# Fitting a nanobody to the strands and loops of a thioesterase

A surface that mixes hydrophobic side chains, charges and exposed backbone poses an awkward problem: a binder must cover the greasy parts without leaving polar groups stripped of water and unpaired. This site, on a thioesterase superfamily protein from Cupriavidus, offered that mixture across its β-strands and neighbouring loops.

Target sequence: MADNTFMGEGTPARFATRLKLRNQDTDQFRHVNNAAIATFFEEARMAIFMQDTLADCMEDRHVVVAHLAIDFIAEIFYPGEIDVMTTPIRTGNTSFELTQALYAGGNLCARSSATCVLMDSKQGRPTRLPDPLRQQLVPPVPSACCDAS

Starting nanobody (VHH): QVQLVESGGGLVQPGGSLRLSCVASGFTLNSNNVLLMGWFRQAPGKEREGLSLIVFDISGKTSYSDSVKGRFTISRDNAKNTVYLQMNSLKPEDTAVYYCVALVPGPGGAYYYWGQGTQVTVSS

Predicted complex (target, then binder):
């Protein structure tokens, strides 16, 4: 019989990226081409890695994509805007996996799965995920939950 | 309106089993209406820990943290709008509040919704 008073008031996903479509993203029929869609997913991933709060721990480091799969679900037409949601689903010592969804006009148009590896830029080999980055790869918790202890 | 309601928590002896249920309302469990669902837990004085996720795309990929892999199993029953966590071989360190989570598309992006939590206590 408990009423859950926080239901229906969702917490926005931290990694939602809105992009405006450009004419150059399309073919001659105003259909967004598949290469552009991959670029939109990349832009959304970069929005995570390029945050100012990560600048120190990402110094001399960069992310490479070891595996990328894209499901093309529905056509996207210029002009307009799209939203890309990026969600971590697994973290390892030097790697992490993301799922991404691309929406246009509220409709799911593409999904992506990416396996990412953090590289030491000087040594050219995988390196351990620093704790600030690892914390960005955890879904947000409700802020209303208070640990009095 | 989106709502998640957990059930199935309680007191159990080490080595025992529990099955948690998370009943969703306000959306239907399919790839268009939910991006992923999963289970998190938080023990007193510890950070909230992700345990298991299920992705609602063509792959249906599941993911488990190392602390529960092999012991816990996430599953779903779309007809009942429910996600489950089967917890076997329970240990005292599994004592925590367990939360169901869903990532649901909405205006301007996607939104995380959390249940109220259900207490699991493994007596030692």
């Amino acid at each position: 019989m408990a009423d859950n008073t926080f239901m229906g008031e969702g917490t926005p996903a931290r990694f939602a990226t809105r992009l405006k479509l450009r004419n150059q993203d399309t073919d001659q029929f105003r259909h967004v081409n598949n290469a552009a869609i991959a670029t939109f997913f990349e832009e959304a991933r970069m929005a995570i890695f390029m945050q100012d709060t990560l600048a120190d721990c990402m110094e001399d480091r960069h992310v490479v994509v070891a595996h990328l799969a894209i499901d093309f679900i529905a056509e996207i037409f210029y002009p307009g805007e799209i939203d890309v949601m990026t969600t971590p689903i697994r973290t390892g010592n030097t790697s992490f996996e993301l799922t991404q969804a691309l929406y246009a006009g509220g409709n799911l148009c593409a999904r992506s799965s990416a396996t990412c590896v953090l590289m030491d830029s000087k040594q050219g080999r995988p390196t351990r995920l620093p704790d600030p980055l690892r914390q960005q790869l955890v879904p947000p918790v409700p802020s209303a939950c208070c640990d009095a202890s | 309106q989106v709502q998640l309601v957990e059930s199935g928590g309680g007191l159990v002896q080490p080595g025992g089993s529990l099955r948690l249920s998370c009943v969703a309302s306000g959306f239907t469990l399919n790839s268009n209406n939910v991006l992923l669902m999963g289970w998190f837990r938080q023990a007193p004085g510890k950070e909230r820990e992700g345990l298991s996720l299920i992705v609602f795309d063509i792959s249906g990929k599941t993911s488990y943290s190392d602390s529960v892999k092999g012991r816990f199993t996430i599953s779903r029953d779309n007809a009942k709008n429910t996600v489950y966590l089967q917890m076997n071989s329970l240990k005292p360190e599994d004592t925590a509040v367990y939360y169901c989570v869903a990532l649901v598309p909405g205006p301007g992006g996607a939104y995380y919704y959390w249940g109220q939590g259900t207490q699991v206590t493994v007596s030692s």

All structures and rankings here were computational predictions, not measurements. Numbering runs sequentially along each chain rather than following an antibody scheme.

In the starting model, the nanobody's binding loops CDR1 and CDR2 lay against the target's strands, while CDR3 also ran along the target loop from Glu9 to Ala13. Each variant was compared with the parent sequence, meaning the best design up to that point.

## 1. I58T

The CDR2 substitution I58T ranked better. Isoleucine had rested against the target's Asp71, and threonine kept that contact while adding a hydrogen bond. A hydroxyl probably suited the carboxylate better than bare hydrocarbon did. Thr58 was carried forward.

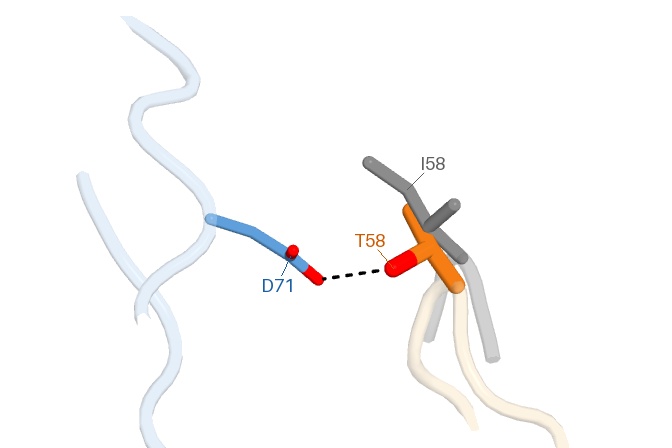
I58T beside target Asp71, with the old side chain gray, the new one orange and the target's residues blue. Only one of the repeated predictions is pictured each time, with dashes for its possible hydrogen bonds; only those that persist from model to model count as bonds in the text.

## 2. D57E, L103H, Y112T and Y113N

Combining D57E in CDR2 with L103H, Y112T and Y113N in CDR3 ranked far worse. In the parent sequence, these positions met the target at Arg111, Thr87, Pro140 and the Glu9 to Ala13 loop. The variant could not be placed reliably, and no single substitution could be blamed.

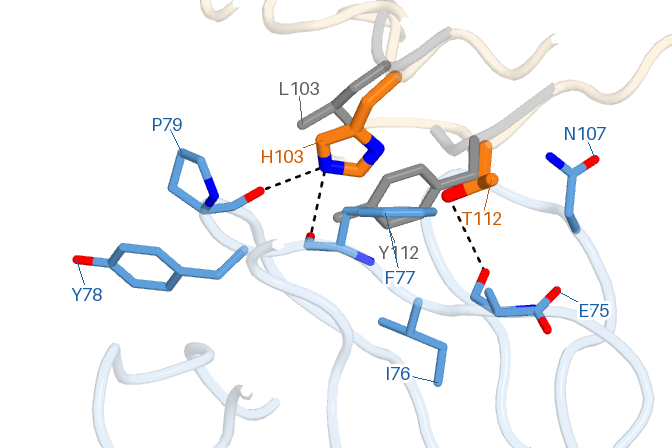
Y112T and L103H near target Phe77 and Tyr78, with the old binder overlaid on the new pose.

## 3. L103T

On its own, L103T ranked far worse. The CDR3 leucine had leaned on the target's Thr87, whereas threonine found no consistent partner. Binder Thr58 also lost its packing against target Asp71, though contacts appeared elsewhere. The shorter, more polar side chain may have left this space poorly filled.

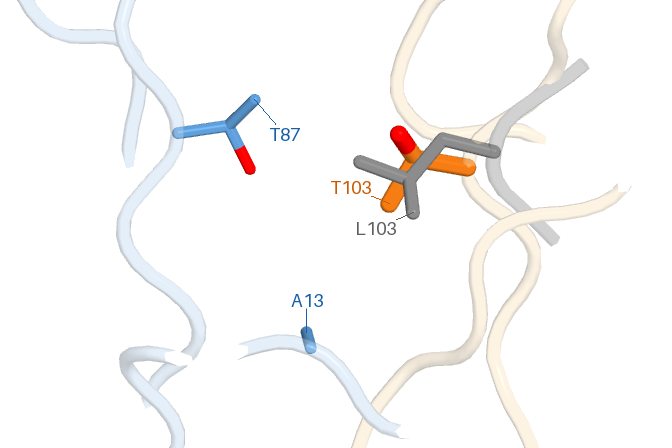
L103T with target Ala13 and Thr87.

## 4. F56R, D57E, G109A and Y112H

A variant carrying F56R and D57E in CDR2 and G109A and Y112H in CDR3 ranked far worse. Binder Phe56 and Asp57 had engaged target Arg111, while binder Tyr112 lay against target Ala13 and Pro140. No dependable complex emerged to show which change mattered.

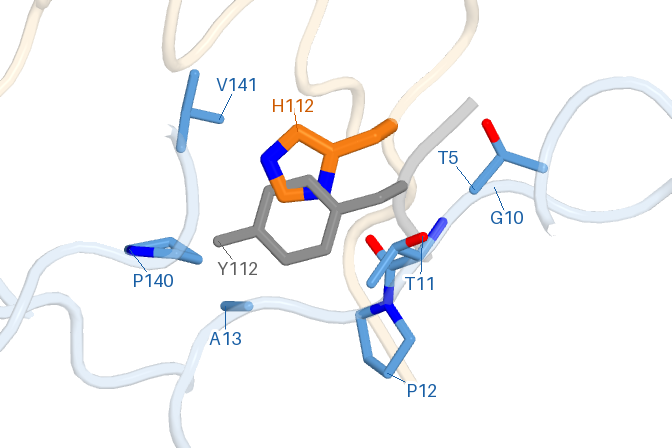
Y112H among target Thr11, Pro12, Ala13 and Pro140.

## 5. L35Q

Making L35Q in CDR1 gave a far worse ranking. Leucine had nestled against the target's Ala101 and Tyr103, and with glutamine the binding arrangement became uncertain. A polar amide was probably a poor match for this hydrophobic patch.

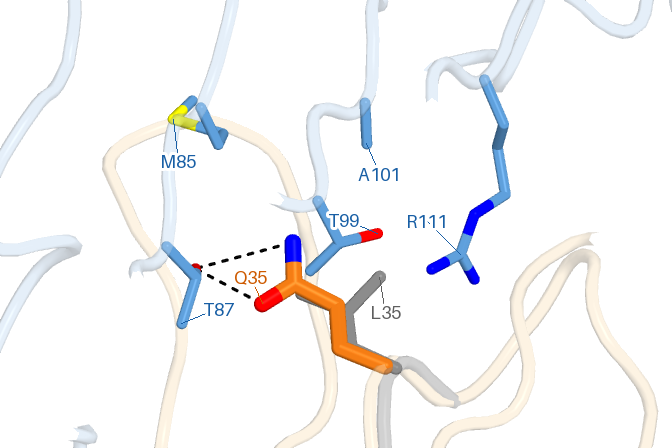
L35Q near target Met85, Thr99 and Ala101, with the old binder superimposed on the new pose.

## 6. V55W, P105E, A110I and Y111N

Together, V55W in CDR2 and P105E, A110I and Y111N in CDR3 ranked far worse. The original residues had contacted the target at Ile89, Tyr103 and Gly10 to Ala13. Added bulk, a new charge or the lost aromatic ring could each have hurt, but the modelled complex was too uncertain to tell.

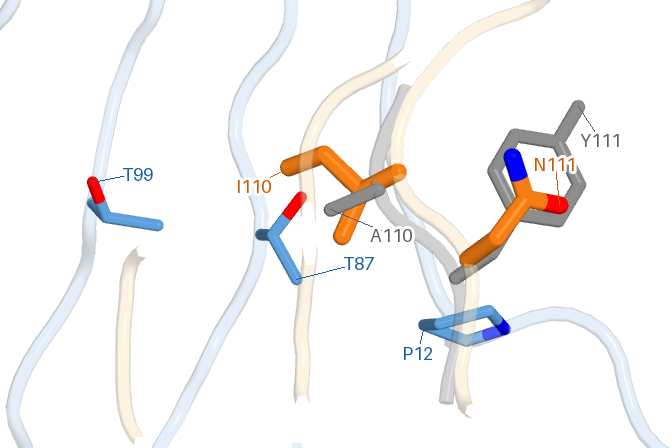
Y111N and A110I near target Pro12, Thr87 and Thr99, with the old binder aligned to the new pose.

## 7. Y112F

With Y112F in CDR3, the design ranked about the same. Phenylalanine preserved the backbone hydrogen bond to target Thr11 and the packing against Ala13 and Pro140, and also reached target Pro142. The hydroxyl therefore seemed dispensable, but the parent sequence kept tyrosine.

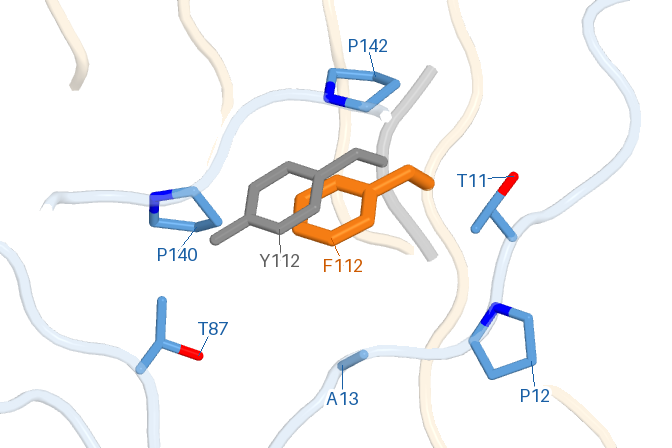
Y112F with target Thr11, Ala13, Pro140 and Pro142.

## 8. Y112V

At the same position, Y112V ranked far worse and left no convincing placement on the target. Since phenylalanine had been tolerated, hydrophobicity alone appeared insufficient. An aromatic ring probably bridged target Ala13 and Pro140 in a way that short, branched valine could not.

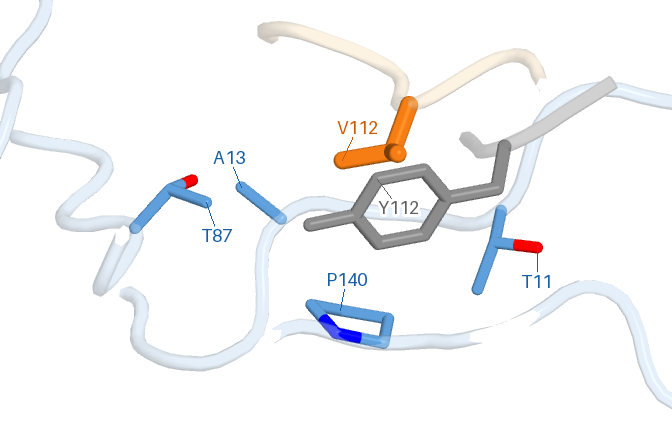
Y112V with target Thr11, Ala13, Thr87 and Pro140.

## 9. L29F

The CDR1 substitution L29F left the ranking essentially unchanged. Neither side chain made lasting contact with the target, so the ring apparently had little to offer. It was not kept.

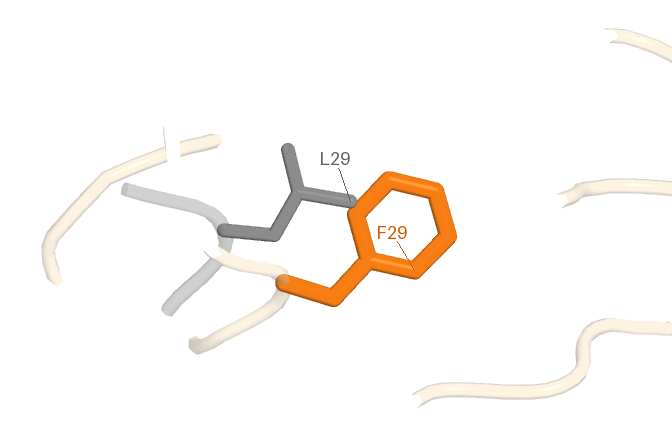
L29F, with no target residue near enough to draw.

## 10. L35D, V55I, P105G and Y112Q

Spread across all three binding loops, L35D, V55I, P105G and Y112Q ranked far worse. Binder Asp35 formed a salt bridge with target Arg111, but the nanobody shifted. Its positions 35 and 105 no longer pressed against target Tyr103, and its Gln112 lost tyrosine's contacts with target Ala13 and Pro140. The new charge pair apparently could not make up for the lost packing.

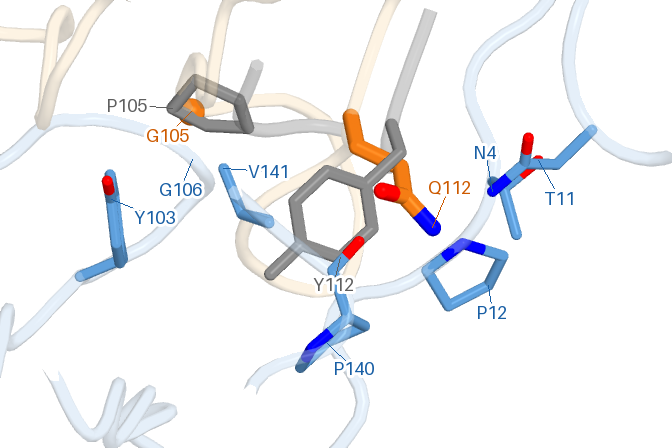
Y112Q and P105G with target Thr11, Tyr103, Gly106 and Pro140.

## 11. V34D

Introducing V34D in CDR1 ranked far worse. Valine had only grazed the target's Arg111. Although aspartate could in principle pair with arginine, no trustworthy complex resulted, and the contacts did not explain so large a drop.

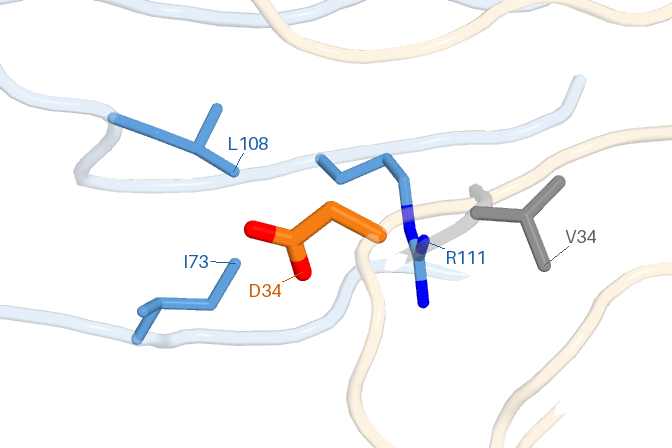
V34D near target Ile73, Leu108 and Arg111, with the old binder overlaid on the new pose.

## 12. F56L

The F56L variant ranked worse. This CDR2 position hydrogen-bonded to target Arg111 through its backbone, and leucine kept that bond. The contacts thus gave no clear cause, though the ring may have helped to shape the loop.

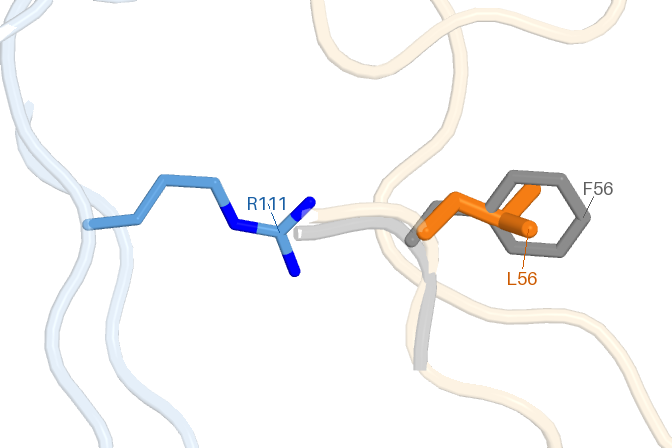
F56L beside target Arg111.

## 13. V34L, T58F, P105I and G109S

The combination of V34L, T58F, P105I and G109S ranked far worse. Binder Leu34 gained a backbone hydrogen bond to target Arg111, but binder Phe58 sat against target Asp71 without threonine's hydrogen bond. That loss fitted the earlier preference for a hydroxyl, although the other substitutions may have contributed.

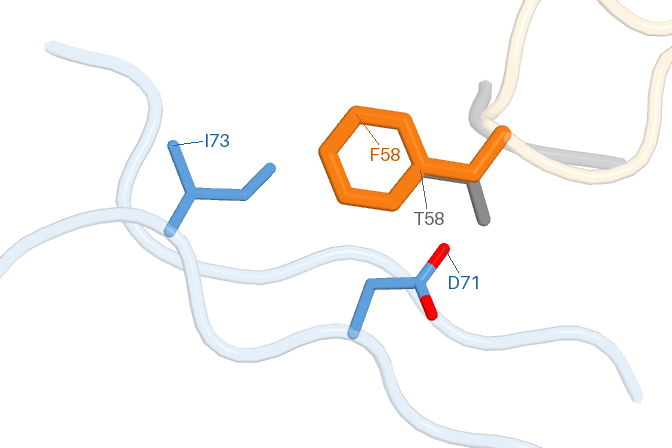
T58F with target Asp71 and Ile73.

## 14. G109R

In CDR3, G109R ranked better. Glycine had merely brushed the target's Ala16 and Met85. Arginine lay against target Pro12 and Ala16 and hydrogen-bonded to the backbone of Ala13, while binder Pro105 gained contact with target Met85. The benefit plausibly came from reach and hydrogen bonding, as no salt bridge appeared. Arg109 joined Thr58 in the parent sequence.

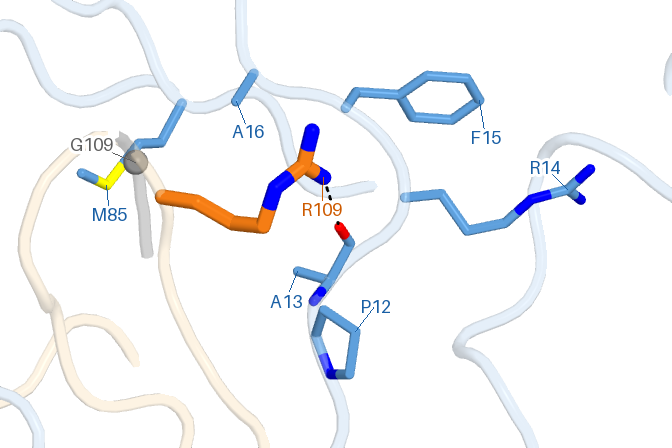
G109R among target Pro12, Ala13, Ala16 and Met85.

## 15. N32F, R109Y, A110L and Y113N

Pairing N32F in CDR1 with R109Y, A110L and Y113N in CDR3 ranked far worse. The nanobody moved, and the backbone partner of its residue 110 switched from target Ala13 to Thr11. Binder Tyr109 also lacked arginine's hydrogen bond. CDR3 seemed to have slipped along the target loop, though the cause was not isolated.

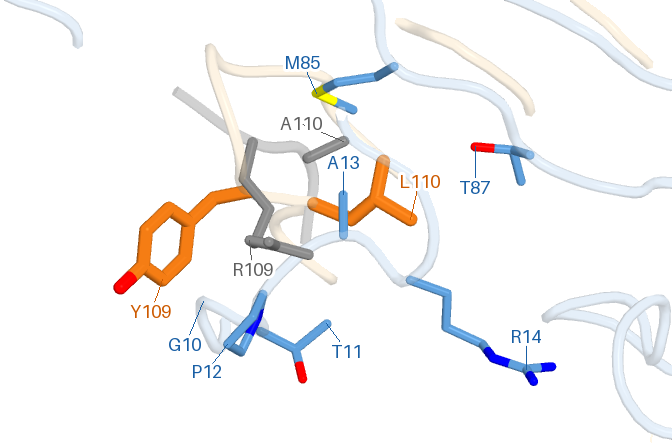
R109Y and A110L with target Thr11, Pro12, Ala13 and Met85.

## 16. P105Y

Alone, P105Y ranked about level with the parent sequence and was not adopted. The CDR3 tyrosine retained proline's contacts with target Met85 and Tyr103, reached target Gly106 and hydrogen-bonded to target Asp83. Meanwhile, binder Thr58 lost its packing against target Asp71, so gains and losses may have cancelled.

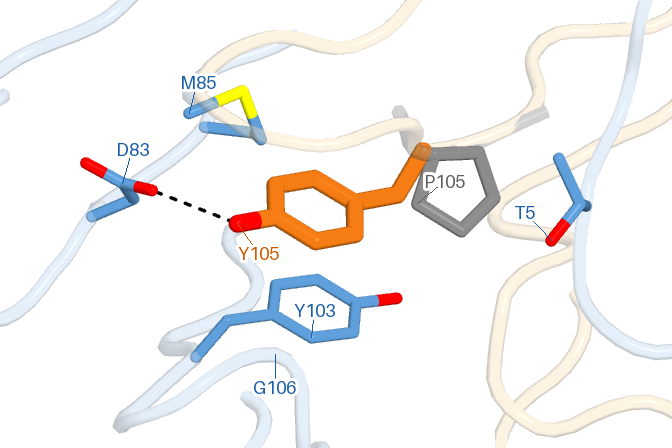
P105Y with target Asp83, Met85, Tyr103 and Gly106.

## 17. A110W

The design ranked far worse with A110W in CDR3. Tryptophan covered target Ala13 and Met85 to Thr87, but the nanobody shifted, and its residues 109 and 110 lost their hydrogen bonds to the Ala13 backbone. The bulky ring probably pushed the loops out of alignment.

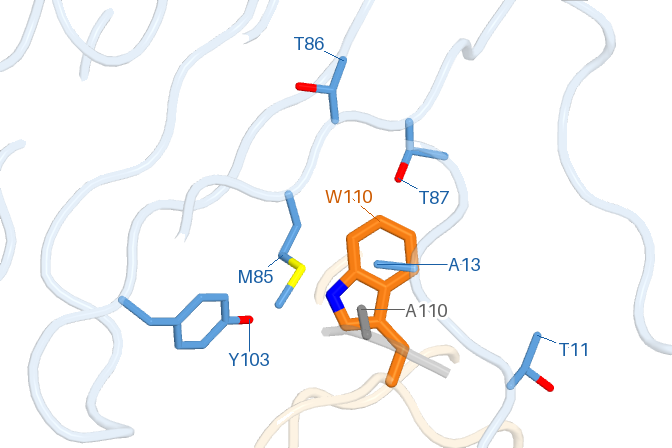
A110W among target Ala13, Met85, Thr86 and Thr87.

## 18. G60D, P105Y, G106E and Y113H

A variant with G60D in CDR2 and P105Y, G106E and Y113H in CDR3 ranked better and became the parent sequence. Binder Tyr105 again hydrogen-bonded to target Asp83, and binder His113 traded packing against target Glu9 and Gly10 for a hydrogen bond to Glu9. The new acidic residues had no regular target partners.

As the nanobody repositioned, the backbones of its Gly108 and Tyr112 gained hydrogen bonds to target Asp83 and Gly10, respectively. Some packing disappeared, including that of binder Leu103 against target Thr87. P105Y alone had been neutral, so credit belonged to the combination.

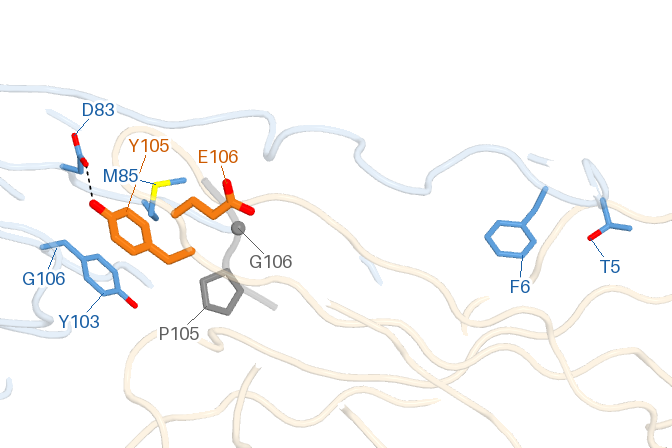
P105Y and G106E with target Phe6, Asp83, Met85 and Tyr103.

## The resulting design

Variant 18 was the best overall, carrying I58T, G60D, P105Y, G106E, G109R and Y113H. It ranked far better than the start, and its interface was predicted with confidence.

Final sequence: QVQLVESGGGLVQPGGSLRLSCVASGFTLNSNNVLLMGWFRQAPGKEREGLSLIVFDTSDKTSYSDSVKGRFTISRDNAKNTVYLQMNSLKPEDTAVYYCVALVYEPGRAYYHWGQGTQVTVSS

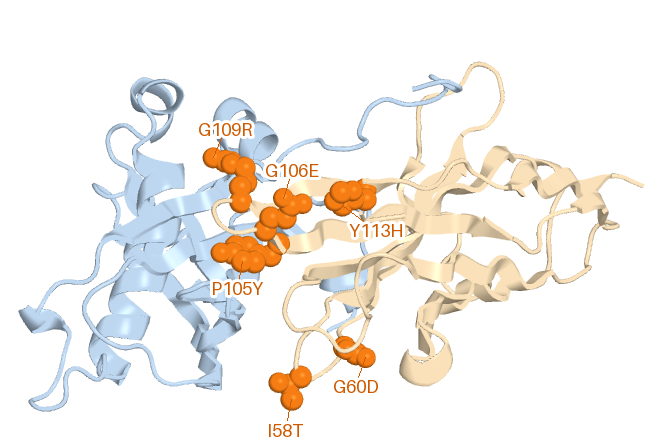
The whole final complex, with the target pale blue, the binder pale orange and side chains that differ from the start as orange spheres.

## What this target wants from a binder

The predictions favored a CDR3 paired backbone to backbone with target Gly10, Thr11 and Ala13. That arrangement appeared best served by a small residue at binder position 110, an aromatic ring at 112 and arginine's long, hydrogen-bonding side chain at 109.

Over the target's strands, the models favored hydrophobic Leu35 against target Met85 and Tyr103, along with keeping the binder's Val34, Phe56 and Leu103. The target's acids took polar partners: binder Thr58 met Asp71, and binder Lys61, never varied, met Glu97. Binder Tyr105 and His113 likewise met target Asp83 and Glu9, though their benefit was seen only within a larger combination.

The changes to avoid, by these predictions, were polar replacements for the binder's Leu35 or Leu103, aspartate at 34, a short side chain at 112 and bulk at 110. Extra packing was a poor trade when it cost the backbone pairing with the target's Ala13.